# Reading a minibinder's interface with a bacterial beta flower protein

The surface this binder covers is made mostly of loops. It includes a basic stretch near the N terminus, a hydrophobic patch on the strands, a proline- and lysine-rich loop with accessible backbone, and a short C-terminal helix bearing aromatic side chains. It belongs to a bacterial 4-fold beta flower domain-containing protein, of which this sequence may be one domain.

Target: MEETTFYNNRGKPVAYTQDETYIYLFSGKPVGYFDQDSIFSFSGKHLGRYNNGWVRDNSGKCVFFTVNASGSGPAKPAKSAKPAKGAKSAKPAKGAKQARPARPANSLSWSSLSFEWFFNQ

Starting minibinder, 90 residues: MSAREQAEELFREAFEELGGRLDFDLFDRRARARLRANGVELPEAEIATLVIAVFTDLQEQRIRERHREEGGGLSGQEFVARLEREGEAA

A model of the two together, with the target as the first chain:
């Protein structure tokens, strides 16, 4: 089973994907989806990008890492054990997507966005 | 009251004590400290899930309320950045 876990800057697992398409918080809340290397909210806002195992915000700063994170990025903390998965809530209908912004340079810094605000931009 | 329900109440209290700060890791530490102080026992995996659930629900509600009242024209990202700067200055 292909599953990717997204860890915050303290190494805490907060979100996951099982289909490389939809992203859920471990609470079971659907929070966004991939389109190419971009991440969108269900309202259609461009949230950031996922490349080389790093999720980055629209300024190029890292929000999450995965086990596959490689290349430019901040030091990865030790990973905490994964939470139990909460029951999944129904996904909202997708709104019209925003145009993709210009891709920013990859930063070596962590984003100031918490996971909750990253998904609720 | 079940242990899960008691934990939810303790976590809501921990969230209110943050005073609007956008700091998941501080919340996580405070919430867990309240579990220990009250002798509430839950499996670690369940604690981790509940911390995420409570933080997400309450933070989203609080930020939406503040954004409606105070945000005037700022994007969500700009508004969050402002809030985090204000919290860091405290």
């Amino acid at each position: 089973m292909e599953e990717t876990t997204f860890y915050n800057n303290r190494g805490k697992p907060v979100a996951y994907t099982q289909d490389e398409t939809y992203i859920y918080l471990f609470s079971g809340k659907p929070v966004g989806y991939f389109d190419q290397d971009s991440i969108f909210s269900f309202s259609g806002k461009h949230l950031g990008r996922y490349n080389n195992g790093w999720v980055r915000d629209n300024s190029g700063k890292c929000v999450f890492f995965t086990v596959n994170a490689s290349g430019s990025g901040p030091a990865k903390p030790a990973k905490s054990a994964k939470p139990a998965k909460g029951a999944k809530s129904a996904k909202p209908a997708k709104g019209a997507k925003q145009a993709r912004p210009a891709r920013p340079a990859n930063s070596l810094s962590w984003s100031s966005l918490s996971f909750e605000w990253f998904f609720n931009q | 009251m079940s242990a899960r329900e008691q934990a939810e109440e303790l976590f809501r209290e921990a969230f209110e004590e943050l005073g609007g700060r956008l700091d998941f890791d501080l919340f996580d530490r405070r919430a867990r400290a309240r579990l220990r102080a009250n002798g509430v026992e839950l499996p670690e995996a369940e604690i981790a899930t509940l911390v995420i659930a409570v933080f997400t629900d309450l933070q989203e509600q609080r930020i939406r309320e503040r954004h409606r009242e105070e945000g005037g024209g700022l994007s969500g990202q700009e508004f969050v950045a402002r809030l985090e700067r204000e919290g860091e200055a405290a």

The binder's helix 2 faces the basic stretch, helix 3 runs across the hydrophobic patch, and helix 4 lies by the target's C terminus. All structures and effects described here are computed predictions, not measurements. Each mutant is built on and compared with the parent, meaning the best design up to that point.

## 1. T56K

Carrying T56K, the binder is predicted to bind far worse than the parent. T56, on helix 3, rests against target L25, whereas the lysine mutant cannot be placed reliably on the target. A long, charged side chain probably fits poorly against this leucine, especially with target K29 nearby. T56 stays.

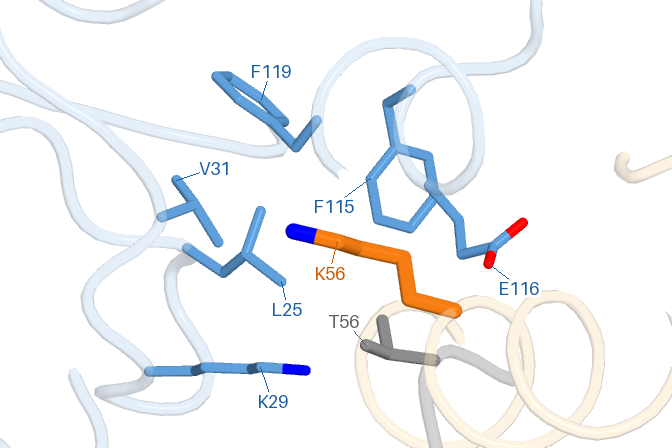
T56K overlaid on the parent's pose, with the old side chain gray, the new one orange and target residues, including L25, K29 and F115, blue. Throughout, dashed lines are the polar contacts of just the one model drawn; the text goes by what most predictions agree on, which may be fewer bonds.

## 2. Q59F

Q59F is predicted to improve binding greatly. On helix 3, the glutamine contacts target E116, and the phenylalanine keeps that contact while also reaching W117 and N120. Binder T56 gains contact with target K29, while binder F55 leaves target F115. A broad, nonpolar ring seems to cover the target's C-terminal helix better than a flexible amide does. This mutant becomes the parent.

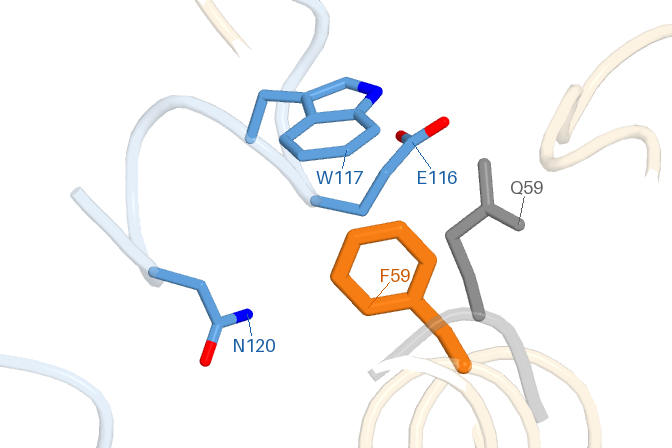
Q59F with target E116, W117 and N120.

## 3. E60S/E84K

When E60S/E84K is introduced, the modelled complex is about as tight as before. Serine on helix 3 gives up the salt bridge to target K29. Lysine on helix 4 preserves the packing against target L113 and W117 and adds a hydrogen bond to the S112 backbone, although binder L22 and I63 lose W117. The substitutions may each matter little, or they may cancel. Neither is kept.

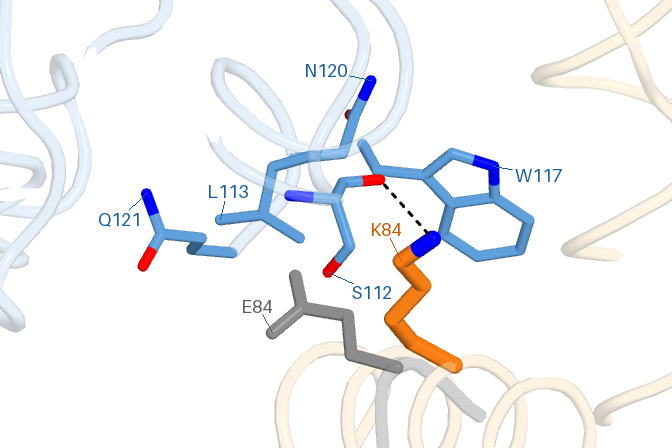
E84K with target residues including S112, L113 and W117.

## 4. E46F

The next mutant carries E46F and roughly matches the parent in predicted binding. E46, on helix 3, only grazes target A84, and the phenylalanine finds no lasting partner. A larger hydrophobic group presumably offers little when it has no surface to lie against. The parent is unchanged.

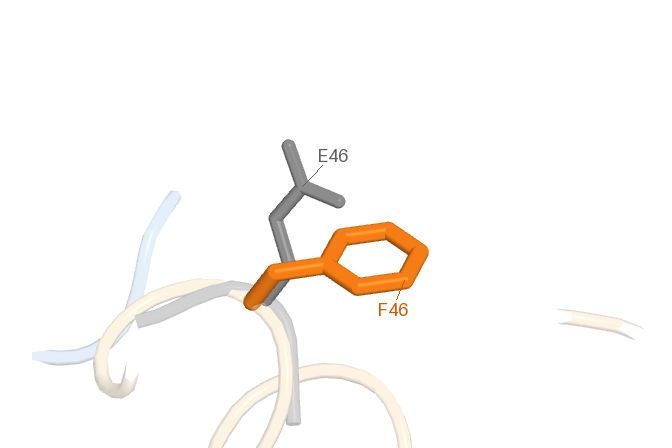
E46F, with no target residue near enough to draw.

## 5. T49F

Versus the parent, the T49F mutant is predicted to be a much weaker binder. T49, on helix 3, hydrogen-bonds to the backbone of target A84, and with phenylalanine no dependable binding arrangement emerges. The ring lacks a hydroxyl and may also be too bulky so close to the target's loop. T49 is retained.

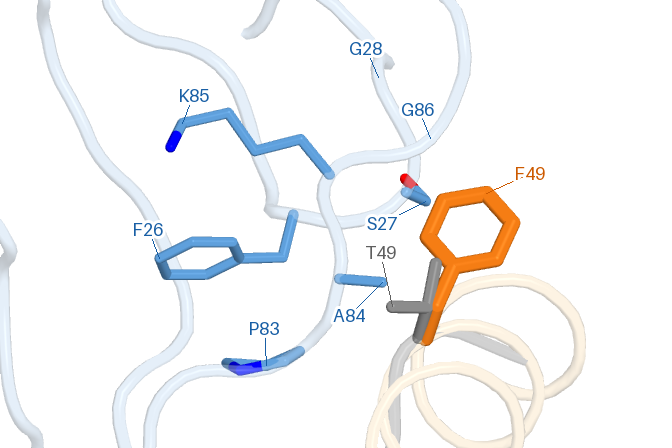
T49F overlaid on the parent's pose, near target F26, S27, P83 and A84.

## 6. A48V/L83I

With A48V/L83I, the binder is expected to bind far worse than the parent. Position 48 on helix 3 still meets target P83, and binder position 83 on helix 4 still meets target W117. However, binder A45 loses its backbone hydrogen bond with target A84, and binder E84 loses target W117.

Both new side chains branch close to the backbone, which is less favorable in a helix and may disturb close packing. Their effects cannot be separated, and both are dropped.

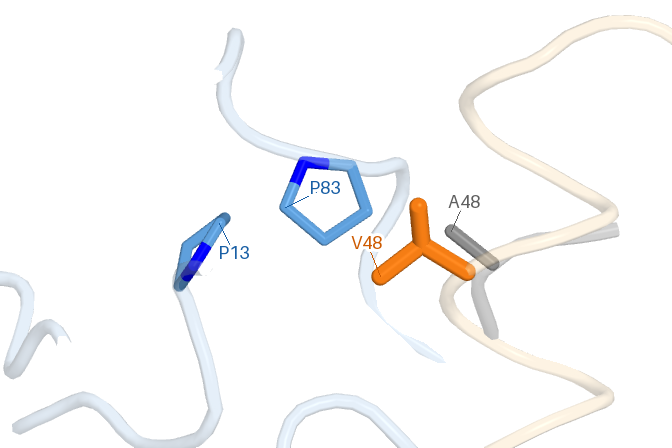
A48V with target P13 and P83.

## 7. F59Y

F59Y is predicted to impair binding. The tyrosine retains target E116 but loses W117 and N120, and binder L22 and I63 also come away from W117. The only chemical addition is a hydroxyl, so the site appears to prefer a ring with a nonpolar tip. F59 stays.

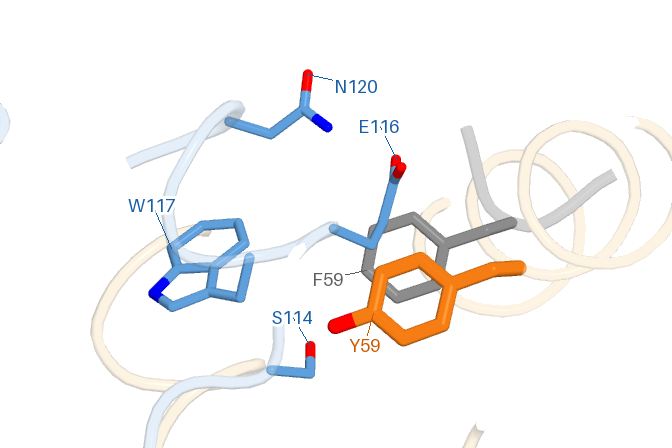
F59Y with target S114, E116, W117 and N120.

## 8. D23N/I52V

Once D23N/I52V is introduced, the computed complex is much weaker. In the parent, loop residue D23 only brushes target E116, while I52 on helix 3 sits against target L25. The mutant's placement is too uncertain to assign contacts. Shortening a side chain on the hydrophobic patch is a plausible cause, but removing the loop's charge could also contribute. Neither substitution is carried forward.

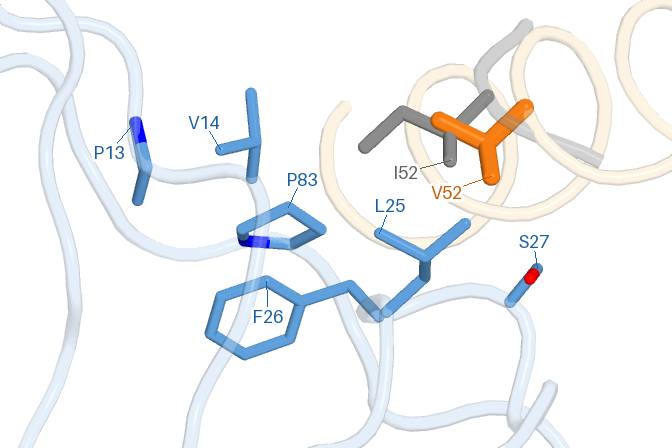
I52V overlaid on the parent's pose, near target V14, L25 and F26.

## 9. E60G

This mutant carries E60G and falls short of the parent in predicted binding. The salt bridge to target K29 disappears, as do the contacts of binder I52 with target L25 and binder F59 with target N120. Serine, alongside E84K, gives up the same bridge without an overall penalty, so the extra problem may be that glycine loosens helix 3. E60 remains.

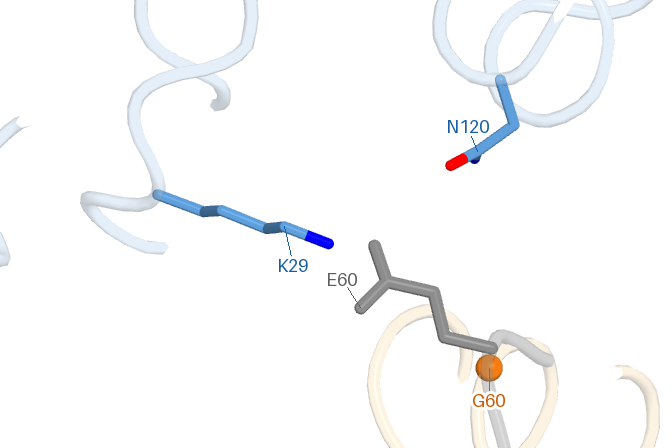
E60G with target K29 and N120.

## 10. A45D

Compared with the parent, the A45D mutant is expected to be the weaker binder. Like alanine, aspartate at this helix 3 position touches target P83 and A84 and makes the backbone hydrogen bond with A84. The losses lie farther along the helix, where I52, T56 and F59 part from target L25, K29 and N120, respectively. Accommodating a larger, charged group may shift how the helix sits. A45 is kept.

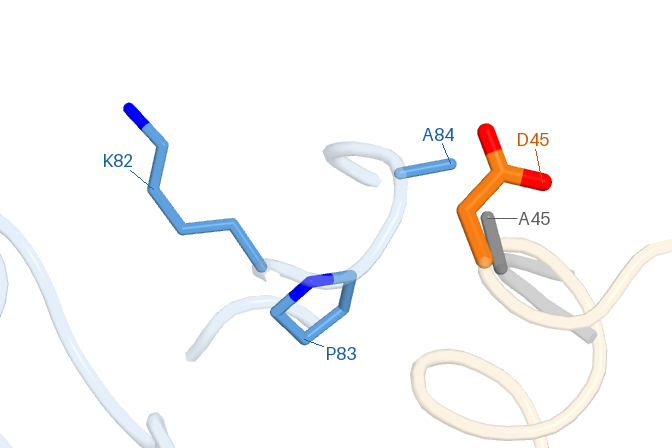
A45D with target K82, P83 and A84.

## 11. R29D

Carrying R29D, the binder is predicted to bind better than the parent. Neither residue at this helix 2 position makes a persistent target contact, and binder L22 and T56 lose their contacts with target W117 and K29, so the contacts do not explain the gain. One possibility is electrostatic: a negative charge should suit the neighborhood of target R10 better than a positive one. This mutant becomes the parent.

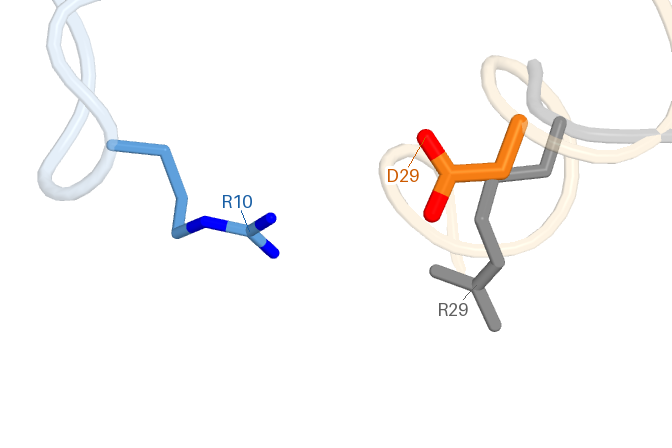
R29D with target R10.

## 12. G87H

G87H makes little difference to predicted binding. The glycine, in the binder's C-terminal loop, has no stable partner, whereas histidine lies against target W117. A contact made from a potentially mobile tail may be worth little. The substitution is not kept.

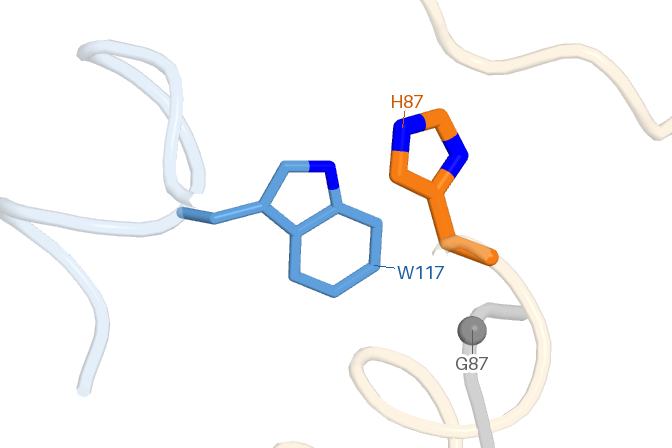
G87H with target W117.

## 13. F55H

When F55H is introduced, predicted affinity is essentially unchanged. Both rings contact target E116 from helix 3, and histidine adds a hydrogen bond to it. Meanwhile, the backbone of binder F24 loses its own bond to E116, and binder I52 gains target F115. Trading hydrogen-bond partners may leave no net benefit. F55 stays.

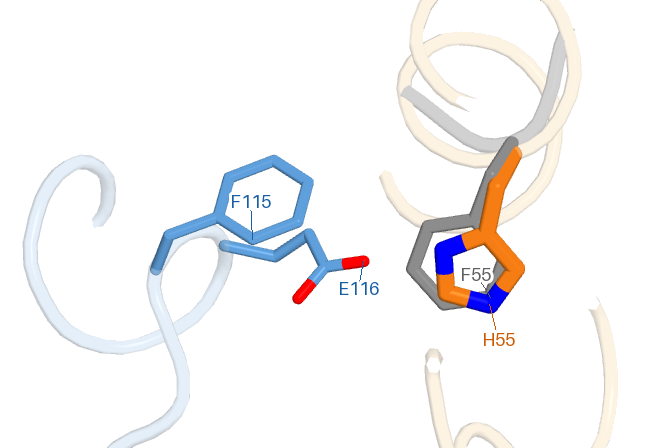
F55H with target F115 and E116.

## 14. F24G/E84D

The binder bearing F24G/E84D is on a par with the parent in modelled binding. Glycine on helix 2 gives up both the packing against target F115 and the backbone bond to E116. Aspartate on helix 4 keeps target L113 and adds a hydrogen bond to S112. Binder L22, I52 and E60 gain contacts with target W117, F115 and N120, respectively, which may offset the missing ring. The parent is retained.

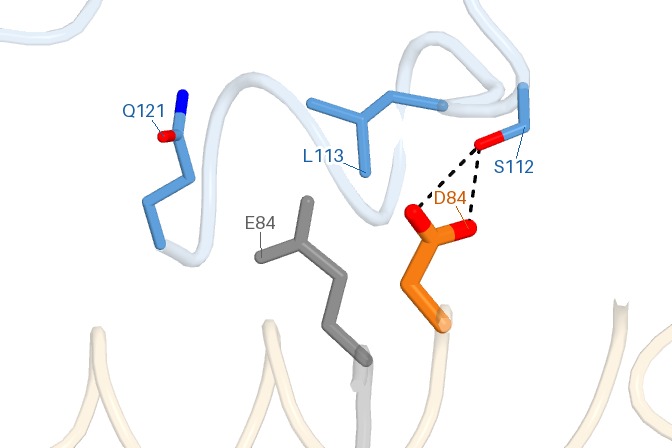
E84D with target S112, L113 and Q121.

## 15. V80W

Versus the parent, the V80W mutant is predicted to be an equally good binder. Valine on helix 4 already contacts target W117, and tryptophan extends the contact to N120. There seems to be room for a large ring here, but little reward for it. V80 stays.

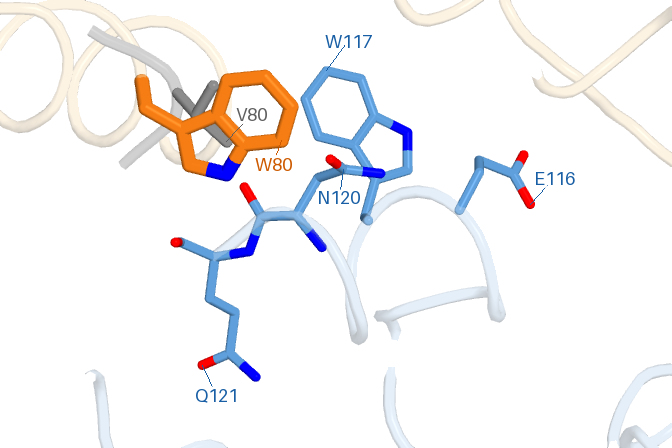
V80W with target E116, W117, N120 and Q121.

## 16. G76R/E88D

With G76R/E88D, the binder is expected to bind better than the parent. G76 on helix 4 has no consistent contact, but arginine is long enough to hydrogen-bond to the backbone of target N120. In the binder's tail, E88D removes a glancing contact with target W117, while binder L22 regains that tryptophan. The new bond is an attractive explanation, although neither substitution is tested alone. Both pass into the new parent.

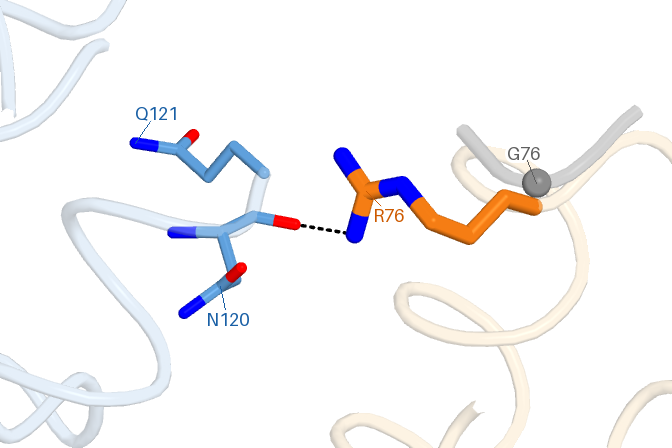
G76R with target N120 and Q121.

## 17. A48Y/R76H

A48Y/R76H is predicted to impair binding. Histidine preserves the bond to the backbone of target N120. Tyrosine keeps alanine's contact with target P83, reaches K12 and P13, and hydrogen-bonds to the P13 backbone. Yet binder D25 loses its hydrogen bond to target N8 and its salt bridge with K12, and binder I52 loses target V14.

The bulky ring may displace interactions more useful than those it adds, though R76H could share the responsibility. Neither is kept.

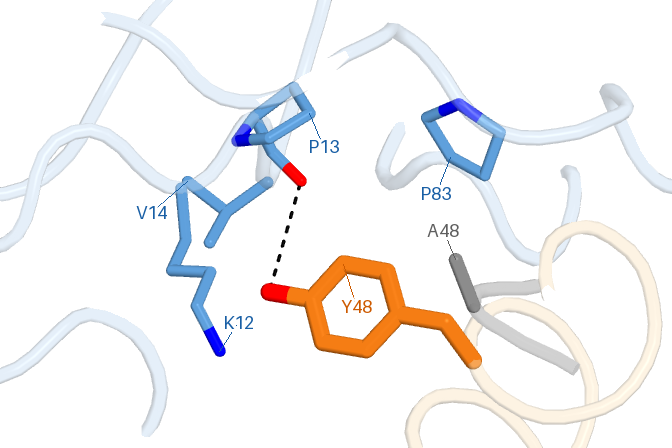
A48Y with target K12, P13, V14 and P83.

## 18. F55Y

With F55Y in place, the modelled complex is about as tight as the parent's. Tyrosine keeps the packing against target E116 and hydrogen-bonds to it, while the backbone of binder F24 loses its bond to that glutamate. As with histidine, this looks like an even exchange. F55 remains.

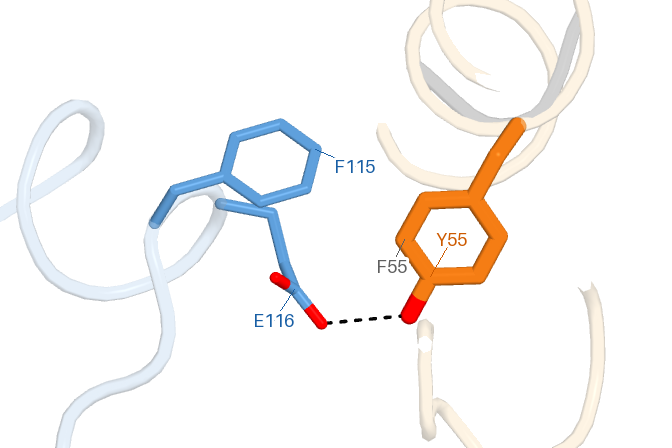
F55Y with target F115 and E116.

## 19. T49V/V80W

The mutant carrying T49V/V80W falls far below the parent in predicted binding. Valine still touches target A84 but lacks threonine's hydrogen bond to its backbone. W80 keeps target W117 and adds packing against N120 and a bond to its backbone. Binder F59 loses N120, and binder E84 loses its bond to target S112.

Because V80W alone is neutral in an earlier parent, T49V is the likelier cause. Valine is nearly the same shape as threonine, which suggests that the hydroxyl itself matters. Neither substitution is kept.

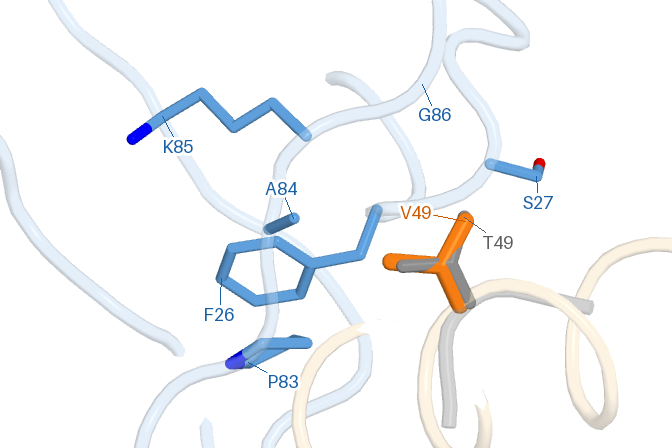
T49V with target residues including P83, A84 and K85.

## The best design

The best design is mutant 16, which differs from the start by R29D/Q59F/G76R/E88D. It is predicted to bind far better than the starting design, and its interface is modelled with confidence.

Final sequence: MSAREQAEELFREAFEELGGRLDFDLFDDRARARLRANGVELPEAEIATLVIAVFTDLFEQRIRERHREEGGGLSRQEFVARLEREGDAA

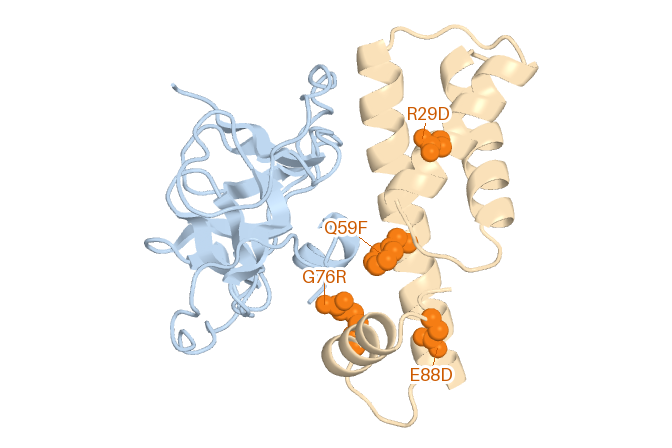
The whole final complex, with the target pale blue, the binder pale orange and the side chains of R29D/Q59F/G76R/E88D as orange spheres.

## What this target wants from a binder

The predictions favor a closely fitted helix 3. Beside target P83 and A84, they favor alanine at binder positions 45 and 48 and a threonine at 49 whose hydroxyl can reach the target's backbone. Over the hydrophobic patch at target V14 and L25, they favor isoleucine at 52 and a compact, uncharged residue at 56. The evidence for 48 and 52 comes only from paired substitutions. The clearest gain is phenylalanine at 59, against target E116, W117 and N120.

Around this core, the favored design presents acidic D25, D28 and D29 near the target's basic stretch. It surrounds target W117 with nonpolar L22, I63, V80 and L83, and it carries R76, which reaches the target's backbone, together with D88. Binder positions 46, 55, 80 and 87 tolerate the single substitutions tried.

The predictions argue against losing the hydroxyl at 49, or placing aspartate at 45, lysine at 56, tyrosine at 59 or glycine at 60, and probably against added bulk at 48. Extra contacts alone often bring no predicted gain, so each should be weighed against what it displaces.